Our target is an HDIG domain-containing protein from Gammaproteobacteria: MSDIIKEIEALYLDYGSQTYEEKCSQLQHAQQCGTLAIEQGFDDELALAAFLHDIGHFIAQRNNTKGFTDFGHPAHDNIGAAFLAKHGFSRRIVMLVKEHVKVKRYLAASQPGYLEQLSHASKITLTQQGGAMTAQEVENYQKIAHLKDILTLRTLDDSGKLPQMTCKPLSYWLIQIAEHLRCK

Our starting binder is this nanobody: QVQLVESGGRLVQTGGSLRLSCAASGDLSNIRRMGWFRQAPGKEREFVAAIFRRTGSTYYADSVAGRFTISRDNAKNTVALQMNSLKPEDTAIYYCAANRDVLRPNEWDYWGQGTQVTVSS

This is the structural model for those sequences.
């Protein structure tokens, strides 16, 4: 097992039991998001991005990065994306992880009913992240490259909070990570 | 179109066991998830259990976790609910349901007619 695979395993084992005020642990959330991507028939790279998208919380905690709240770290998207980029993950995975927080603000402004369906924790973090986008921000954001992928990952993130869902285990995702890094 | 037909509902005593079955027919190509809901007299319909088509992943309502087991037979297009350690509060009409989009968990597209389960003390 390569050094990076062991490092990622340790991050999930050491920090993944936290809930950040959601109904499931962060490890369960990651497993659910990845498993739901498989169930919907999305490609392996998107499923892997869904599994990895919150890894930045664990990195921030390990590094004692200031700013942690009961709801995790508000910059976990950027922290996770930087970590994945440093270790050779594809640009697509890095971009998906980086954008998954900001797109929540987009959906809150642009999709009727989206705000009402958010979990309590997600509503609180939305406010901490700047709230729903303005009309000008929506206009600009809707033109960005790869918006469809970004929206898809956000929908997986919002969906991965099922009670006690059986999922692909951490060992499966570690194998997928190893395959991803080998093929690059 | 998809058609769902439940069977197996009956009267049982507290502590007993019962197995419900749901037969699916029609065009099942877009079905992603099947599950069970129940509705007791005077209450809203509530989620019981679900199983995903591709991975066989399952999840349960807290009230039945550990007592009920959902399973499937993809060759026969059936889904079953094994109910153990039954309690009077499990008394309800049980509905089979199917869903085409796992990312819309509250949008169950197809429903059976229901089968009555009565648990007596």
């Amino acid at each position: 097992m390569s050094d990076i695979i062991k490092e990622i395993e340790a991050l999930y084992l050491d920090y993944g039991s936290q809930t950040y005020e959601e109904k499931c642990s962060q490890l369960q959330h990651a497993q659910q998001c990845g498993t739901l991507a498989i169930e919907q028939g999305f490609d392996d790279e998107l499923a892997l991005a869904a599994f990895l998208h919150d890894i930045g919380h664990f990195i921030a905690q390990r590094n004692n990065t200031k700013g942690f709240t009961d709801f995790g770290h508000p910059a976990h998207d950027n922290i996770g994306a930087a970590f994945l980029a440093k270790h050779g993950f594809s640009r697509r995975i890095v971009m998906l992880v980086k954008e998954h927080v900001k797109v929540k603000r987009y959906l809150a402004a642009s999709q009727p009913g989206y705000l009402e369906q958010l979990s309590h924790a997600s509503k609180i973090t939305l406010t901490q992240q700047g709230g729903a986008m303005t009309a000008q921000e929506v206009e600009n954001y809707q033109k960005i490259a790869h918006l469809k992928d970004i929206l898809t990952l956000r929908t997986l993130d919002d969906s991965g909070k099922l009670p006690q869902m059986t999922c692909k285990p951490l060992s499966y995702w570690l194998i997928q990570i190893a395959e991803h890094l080998r093929c690059k | 179109q998809v058609q769902l037909v439940e069977s197996g509902g009956r009267l049982v005593q507290t502590g007993g066991s019962l197995r419900l079955s749901c037969a699916a027919s029609g065009d099942l190509s877009n079905i992603r998830r099947m599950g069970w809901f129940r509705q007791a007299p005077g209450k809203e319909r509530e989620f019981v259990a679900a199983i995903f088509r591709r991975t066989g992943s399952t999840y349960y309502a807290d009230s039945v976790a550990g007592r009920f087991t959902i399973s499937r037979d993809n060759a026969k297009n059936t889904v079953a609910l094994q109910m153990n350690s039954l309690k009077p509060e499990d008394t309800a009409i049980y509905y089979c349901a199917a869903n085409r989009d796992v990312l819309r968990p509250n949008e169950w597209d197809y429903w059976g007619q229901g089968t009555q389960v009565t648990v007596s003390s």

Numbering runs sequentially along each chain, with no antibody scheme. The site joins two helix-and-loop stretches of the target, Thr35 to Phe42 and Thr155 to Lys168. The binder's CDR2 loop lies across target Glu39, Met165 and Thr166, while CDR3 reaches target Gln40, Phe42 and Leu156. Every structure and outcome here is a model prediction, so experiments might disagree. Each trial alters the best design so far, which we call the template.

We begin with Phe52→Trp in CDR2, where the phenylalanine rests against target Leu36, Glu39, Leu162 and Met165. For this variant, the predicted strength of binding shrinks, and the template stays. No reliable pose emerges, so we can only suspect that the larger ring is hard to accommodate.

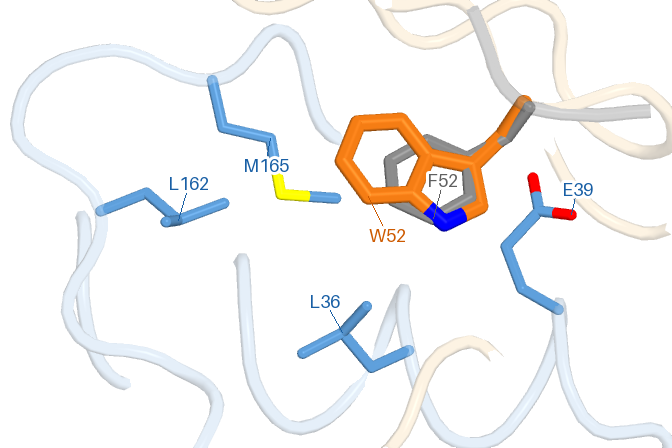
Phe52→Trp, with the old side chain in gray, the new one in orange, and target Leu36, Glu39, Leu162 and Met165 in blue. These views use one predicted model apiece and draw its polar contacts as dashes; the text follows the consensus of the predictions, so the two can differ.

Next, Phe52→Asn puts a small polar amide among those same neighbors. When it is modeled, the complex is greatly destabilized, and we keep phenylalanine. The pose is uncertain, but asparagine is plausibly a poor partner for the target's leucines and methionine.

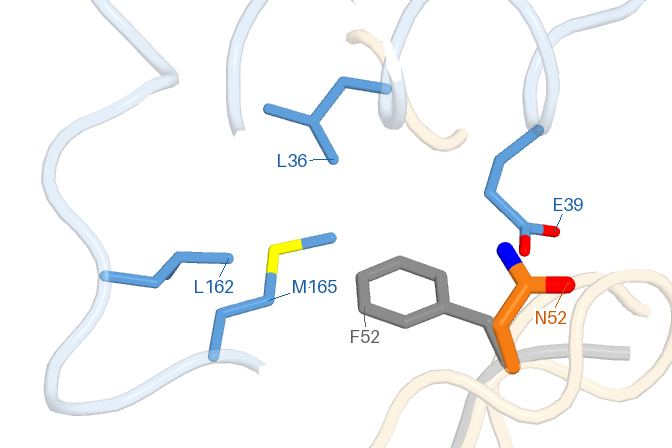
Phe52→Asn, overlaid on the template's pose beside target Leu36, Glu39, Leu162 and Met165.

Now take Ser57→Gln with Val102→His. In CDR2, Ser57 hydrogen-bonds to the backbone of target Thr166. In CDR3, Val102 touches target Leu36, Glu39 and Gln40, and its backbone bonds to Gln40. Set against the template, the predicted affinity comes out far behind, with no trustworthy pose. Both replacements are larger and may crowd the interface, though we cannot separate their effects.

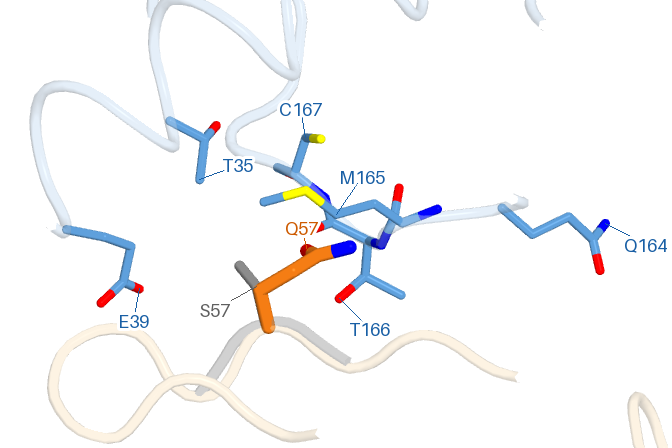
Ser57→Gln, overlaid on the template's pose near target Thr35, Glu39 and Gln164 through Cys167.

Within CDR2, we pair Arg53→Lys with Thr58→Phe. Arg53 only grazes target Glu39, while Thr58 hydrogen-bonds through its backbone to target Thr166. Affinity is expected to rise far above the template's, so both changes carry forward. Lys53 remains marginal, whereas Phe58 keeps the backbone bonds and also leans on Thr166. That added packing is a likely explanation, although the lysine may contribute.

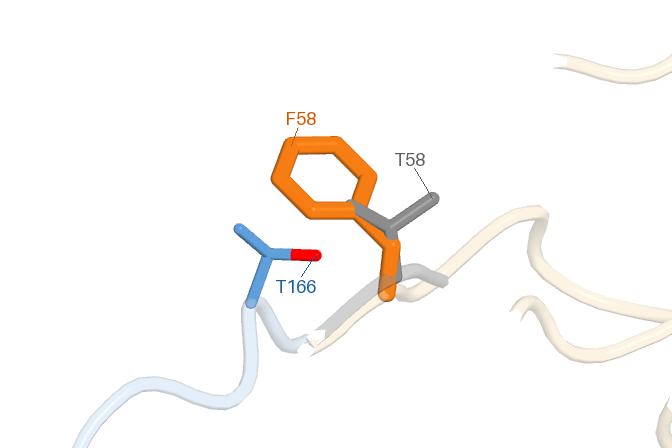
Thr58→Phe beside target Thr166.

On this new template we try Phe52→Lys, replacing a ring that now contacts target Leu36, Glu39 and Met165. The computed strength of binding shrinks sharply, and the change is dropped. Lysine could in principle pair with Glu39, but there is no dependable pose to inspect. Burying a charge beside hydrophobic residues may cost too much.

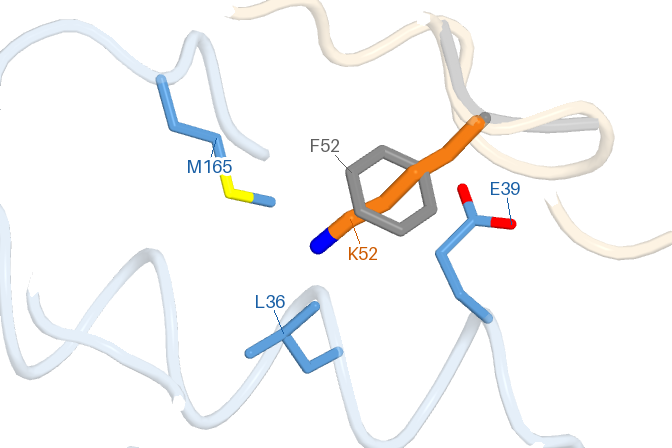
Phe52→Lys, overlaid on the template's pose with target Leu36, Glu39 and Met165.

Phe52→Leu offers those same three residues a smaller, branched hydrocarbon. When it is modeled, the complex is stabilized, and this becomes the template. Leu52 touches target Glu39 and Met165 but gives up Leu36. Around it, binder Arg32 gains contact with Glu39, the Lys53 backbone bonds to Glu39, and Ser57 settles against Met165, while binder Thr55 leaves target Lys168. Perhaps leucine lets the loop seat better while keeping this spot nonpolar.

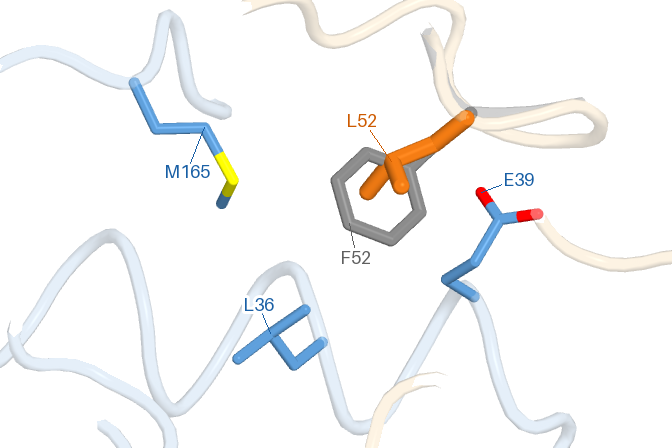
Phe52→Leu with target Leu36, Glu39 and Met165.

Further along CDR2 come Gly56→Pro and Tyr59→Pro. Gly56 just brushes target Thr166, and Tyr59 lies over target Leu162 and Met165. The predicted affinity comes out far behind the template's, and the binder cannot be placed with confidence. Proline restricts the backbone and removes its amide hydrogen, so either change could distort the segment that pairs with Thr166.

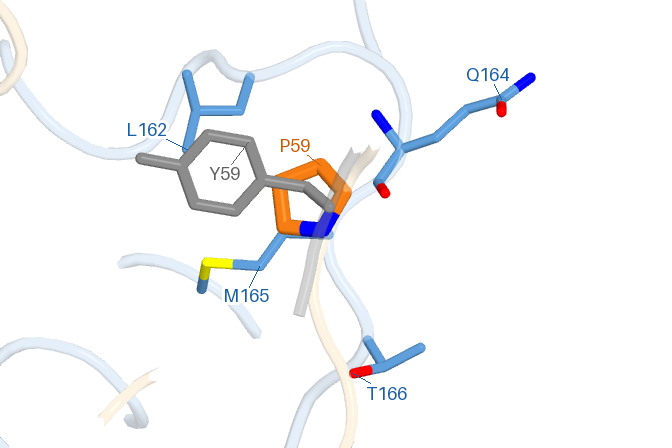
Tyr59→Pro, overlaid on the template's pose near target Leu162, Gln164, Met165 and Thr166.

What about Tyr59→Leu alone, again replacing the ring over target Leu162 and Met165? Affinity is expected to sink below the template's, so tyrosine stays. Leu59 holds Met165 but misses Leu162. Binder Ser57 also loses Met165, although binder Arg54 gains a hydrogen bond to the backbone of target Ile38. Leucine seems too short to span both hydrophobic partners.

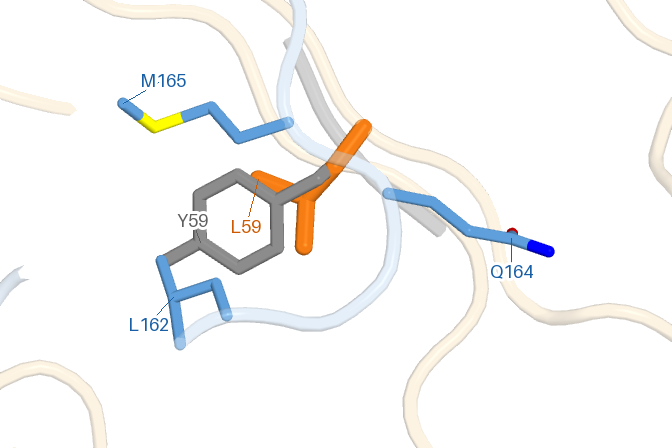
Tyr59→Leu with target Leu162, Gln164 and Met165.

Next is Leu52→Val, where the leucine sits against target Glu39 and Met165. The predicted strength of binding shrinks greatly, and we retain leucine. Without a credible pose, we can only infer that valine, shorter and branched right beside the backbone, fills this space poorly.

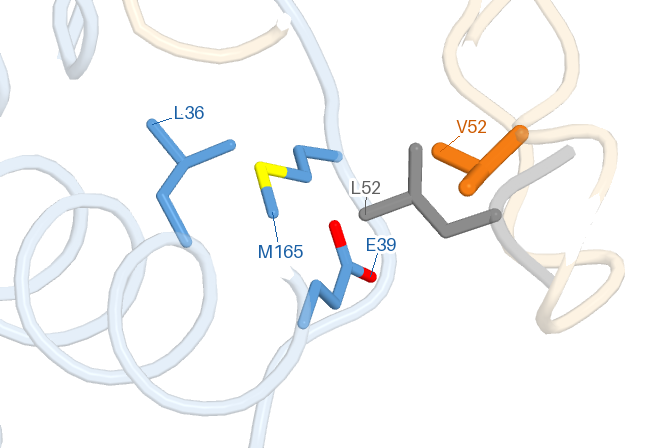
Leu52→Val with target Leu36, Glu39 and Met165.

Now we combine Arg32→Ala in CDR1 with Thr55→Ser in CDR2. Arg32 lies along target Glu39 and Gln40 and bonds to the Glu39 backbone. Thr55 touches target Thr35, Ile38 and Glu39, bonding to Glu39 through both side chain and backbone. When the pair is modeled, the complex is strongly destabilized, and the template stands. No clear pose results, but both changes trim away atoms that provided packing, which may explain the loss.

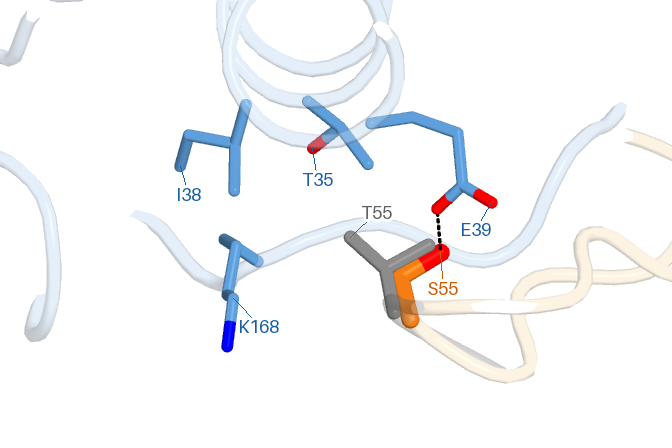
Thr55→Ser with target Thr35, Ile38, Glu39 and Lys168.

Another trial joins Thr55→Val with Pro105→Ile. Thr55 has the contacts we just met, and Pro105 in CDR3 has no consistent partner on the target. The predicted affinity comes out ahead, and both changes enter the template. Val55 loses the side-chain hydrogen bond but keeps the packing and backbone bond, while Ile105 reaches target Leu162. The hydroxyl appears dispensable here, and the new hydrophobic contact may help, but neither change is tested alone.

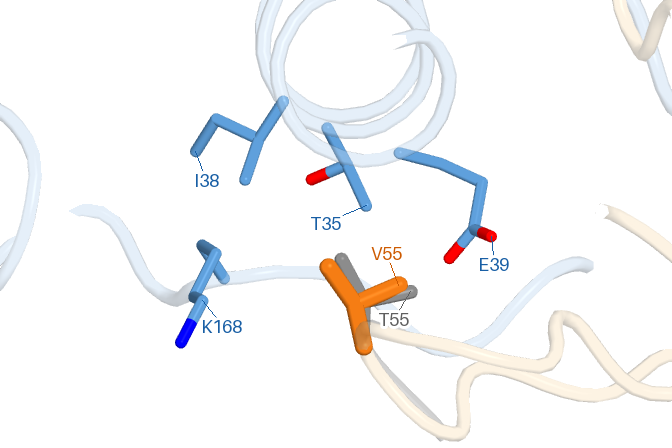
Thr55→Val with target Thr35, Ile38, Glu39 and Lys168.

We turn to Arg32→Ile with Phe58→Thr. Arg32 rests on target Glu39 and Gln40, and Phe58 on target Thr166. Affinity is expected to sink far below the template's, so neither is kept. Ile32 touches only Gln40, and Thr58 retains the backbone bonds but trades packing for another hydrogen bond to Thr166. Binder Leu52 and Ser57 both lose target Met165, and binder Val102 loses Glu39. New CDR2 contacts with target Glu39, Gly41 and Lys168 apparently cannot repay the lost packing.

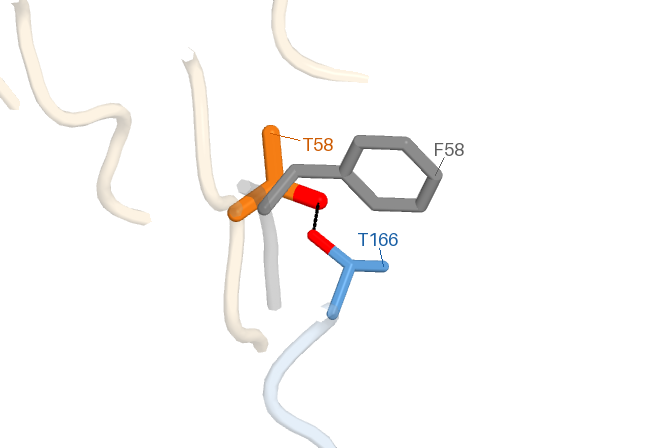
Phe58→Thr beside target Thr166.

Then come Arg32→Lys and Tyr59→Lys, replacing the arginine on target Glu39 and Gln40 and the tyrosine on target Leu162 and Met165. The computed strength of binding shrinks steeply, leaving the template as it is. Both lysines merely skim their partners. Positive charge alone seems insufficient to reproduce arginine's fit, though losing the tyrosine ring could also account for the result.

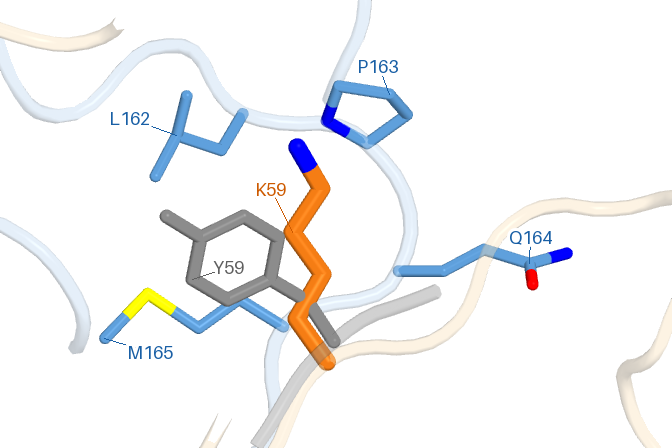
Tyr59→Lys with target Leu162, Pro163, Gln164 and Met165.

Consider Arg32→His with Leu103→Ala. Arg32 still meets target Glu39 and Gln40. In CDR3, Leu103 nestles among target Phe42, Thr155 and Leu156, its backbone bonded to target Ser159. When these changes are modeled, the complex is greatly destabilized, and we discard them. The pose is unresolved. Alanine would likely leave that hydrophobic patch uncovered, and histidine may lack arginine's reach.

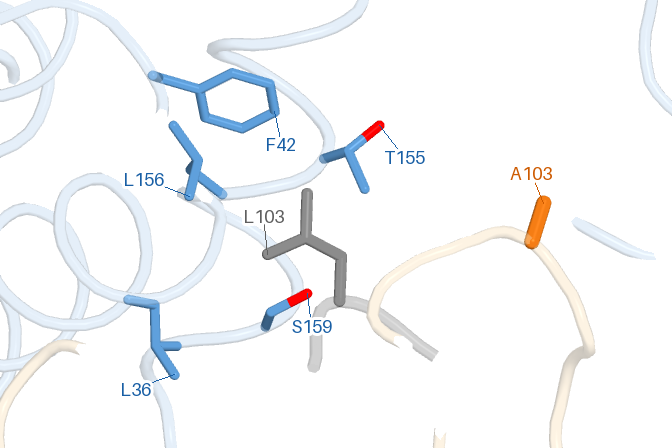
Leu103→Ala, overlaid on the template's pose with target Leu36, Phe42, Thr155, Leu156 and Ser159.

Back in CDR2, we try Leu52→Ile with Ser57→Thr. Leu52 contacts target Glu39 and Met165, while Ser57 touches Met165 and bonds to the target's Thr166 backbone. The predicted affinity comes out far behind the template's. Ile52 loses Met165, and Thr57 keeps it but bonds to Glu39 instead of Thr166. Binder Arg32 loses its packing and binder Val55 leaves target Ile38, while new contacts form at target Gly41 and Pro163. Both new side chains branch beside the backbone, which may shift how the loop sits.

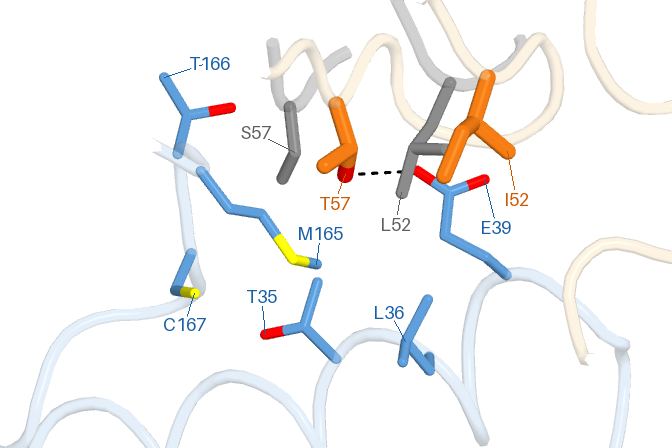
Leu52→Ile and Ser57→Thr with target Thr35, Leu36, Glu39 and Met165 through Cys167.

The best design overall therefore carries Phe52→Leu, Arg53→Lys, Thr55→Val, Thr58→Phe and Pro105→Ile. Its interface is modeled with confidence, and it is predicted to bind far better than the start.

Here is its sequence: QVQLVESGGRLVQTGGSLRLSCAASGDLSNIRRMGWFRQAPGKEREFVAAILKRVGSFYYADSVAGRFTISRDNAKNTVALQMNSLKPEDTAIYYCAANRDVLRINEWDYWGQGTQVTVSS

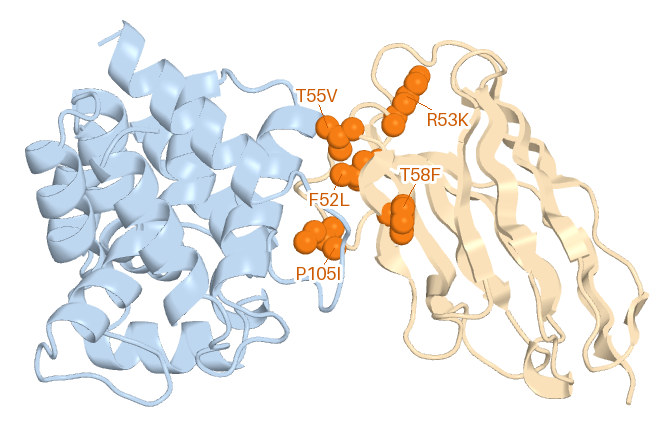
The whole final complex, with the target in pale blue, the binder in pale orange, and side chains that differ from the start as orange spheres.

So what does this target want? The predictions favor a CDR2 that packs around target Glu39 and Met165 while hydrogen-bonding to the Thr166 backbone. On the binder, the clearest preferences are leucine at 52 and tyrosine over leucine at 59, where the ring spans target Leu162 and Met165.

Paired changes give less certain support to arginine at 32, valine at 55, a small serine at 57 and phenylalanine at 58. In CDR3, they point to hydrophobic side chains: Val102 against target Leu36, Leu103 against target Phe42 and Leu156, and Ile105 against target Leu162.

The predictions disfavor oversized, polar, charged or beta-branched residues at 52, and combinations that put prolines in CDR2, enlarge 57 and 102, or shorten 32 and 103. Overall, they reward keeping well-fitted packing more than adding hydrogen bonds at its expense.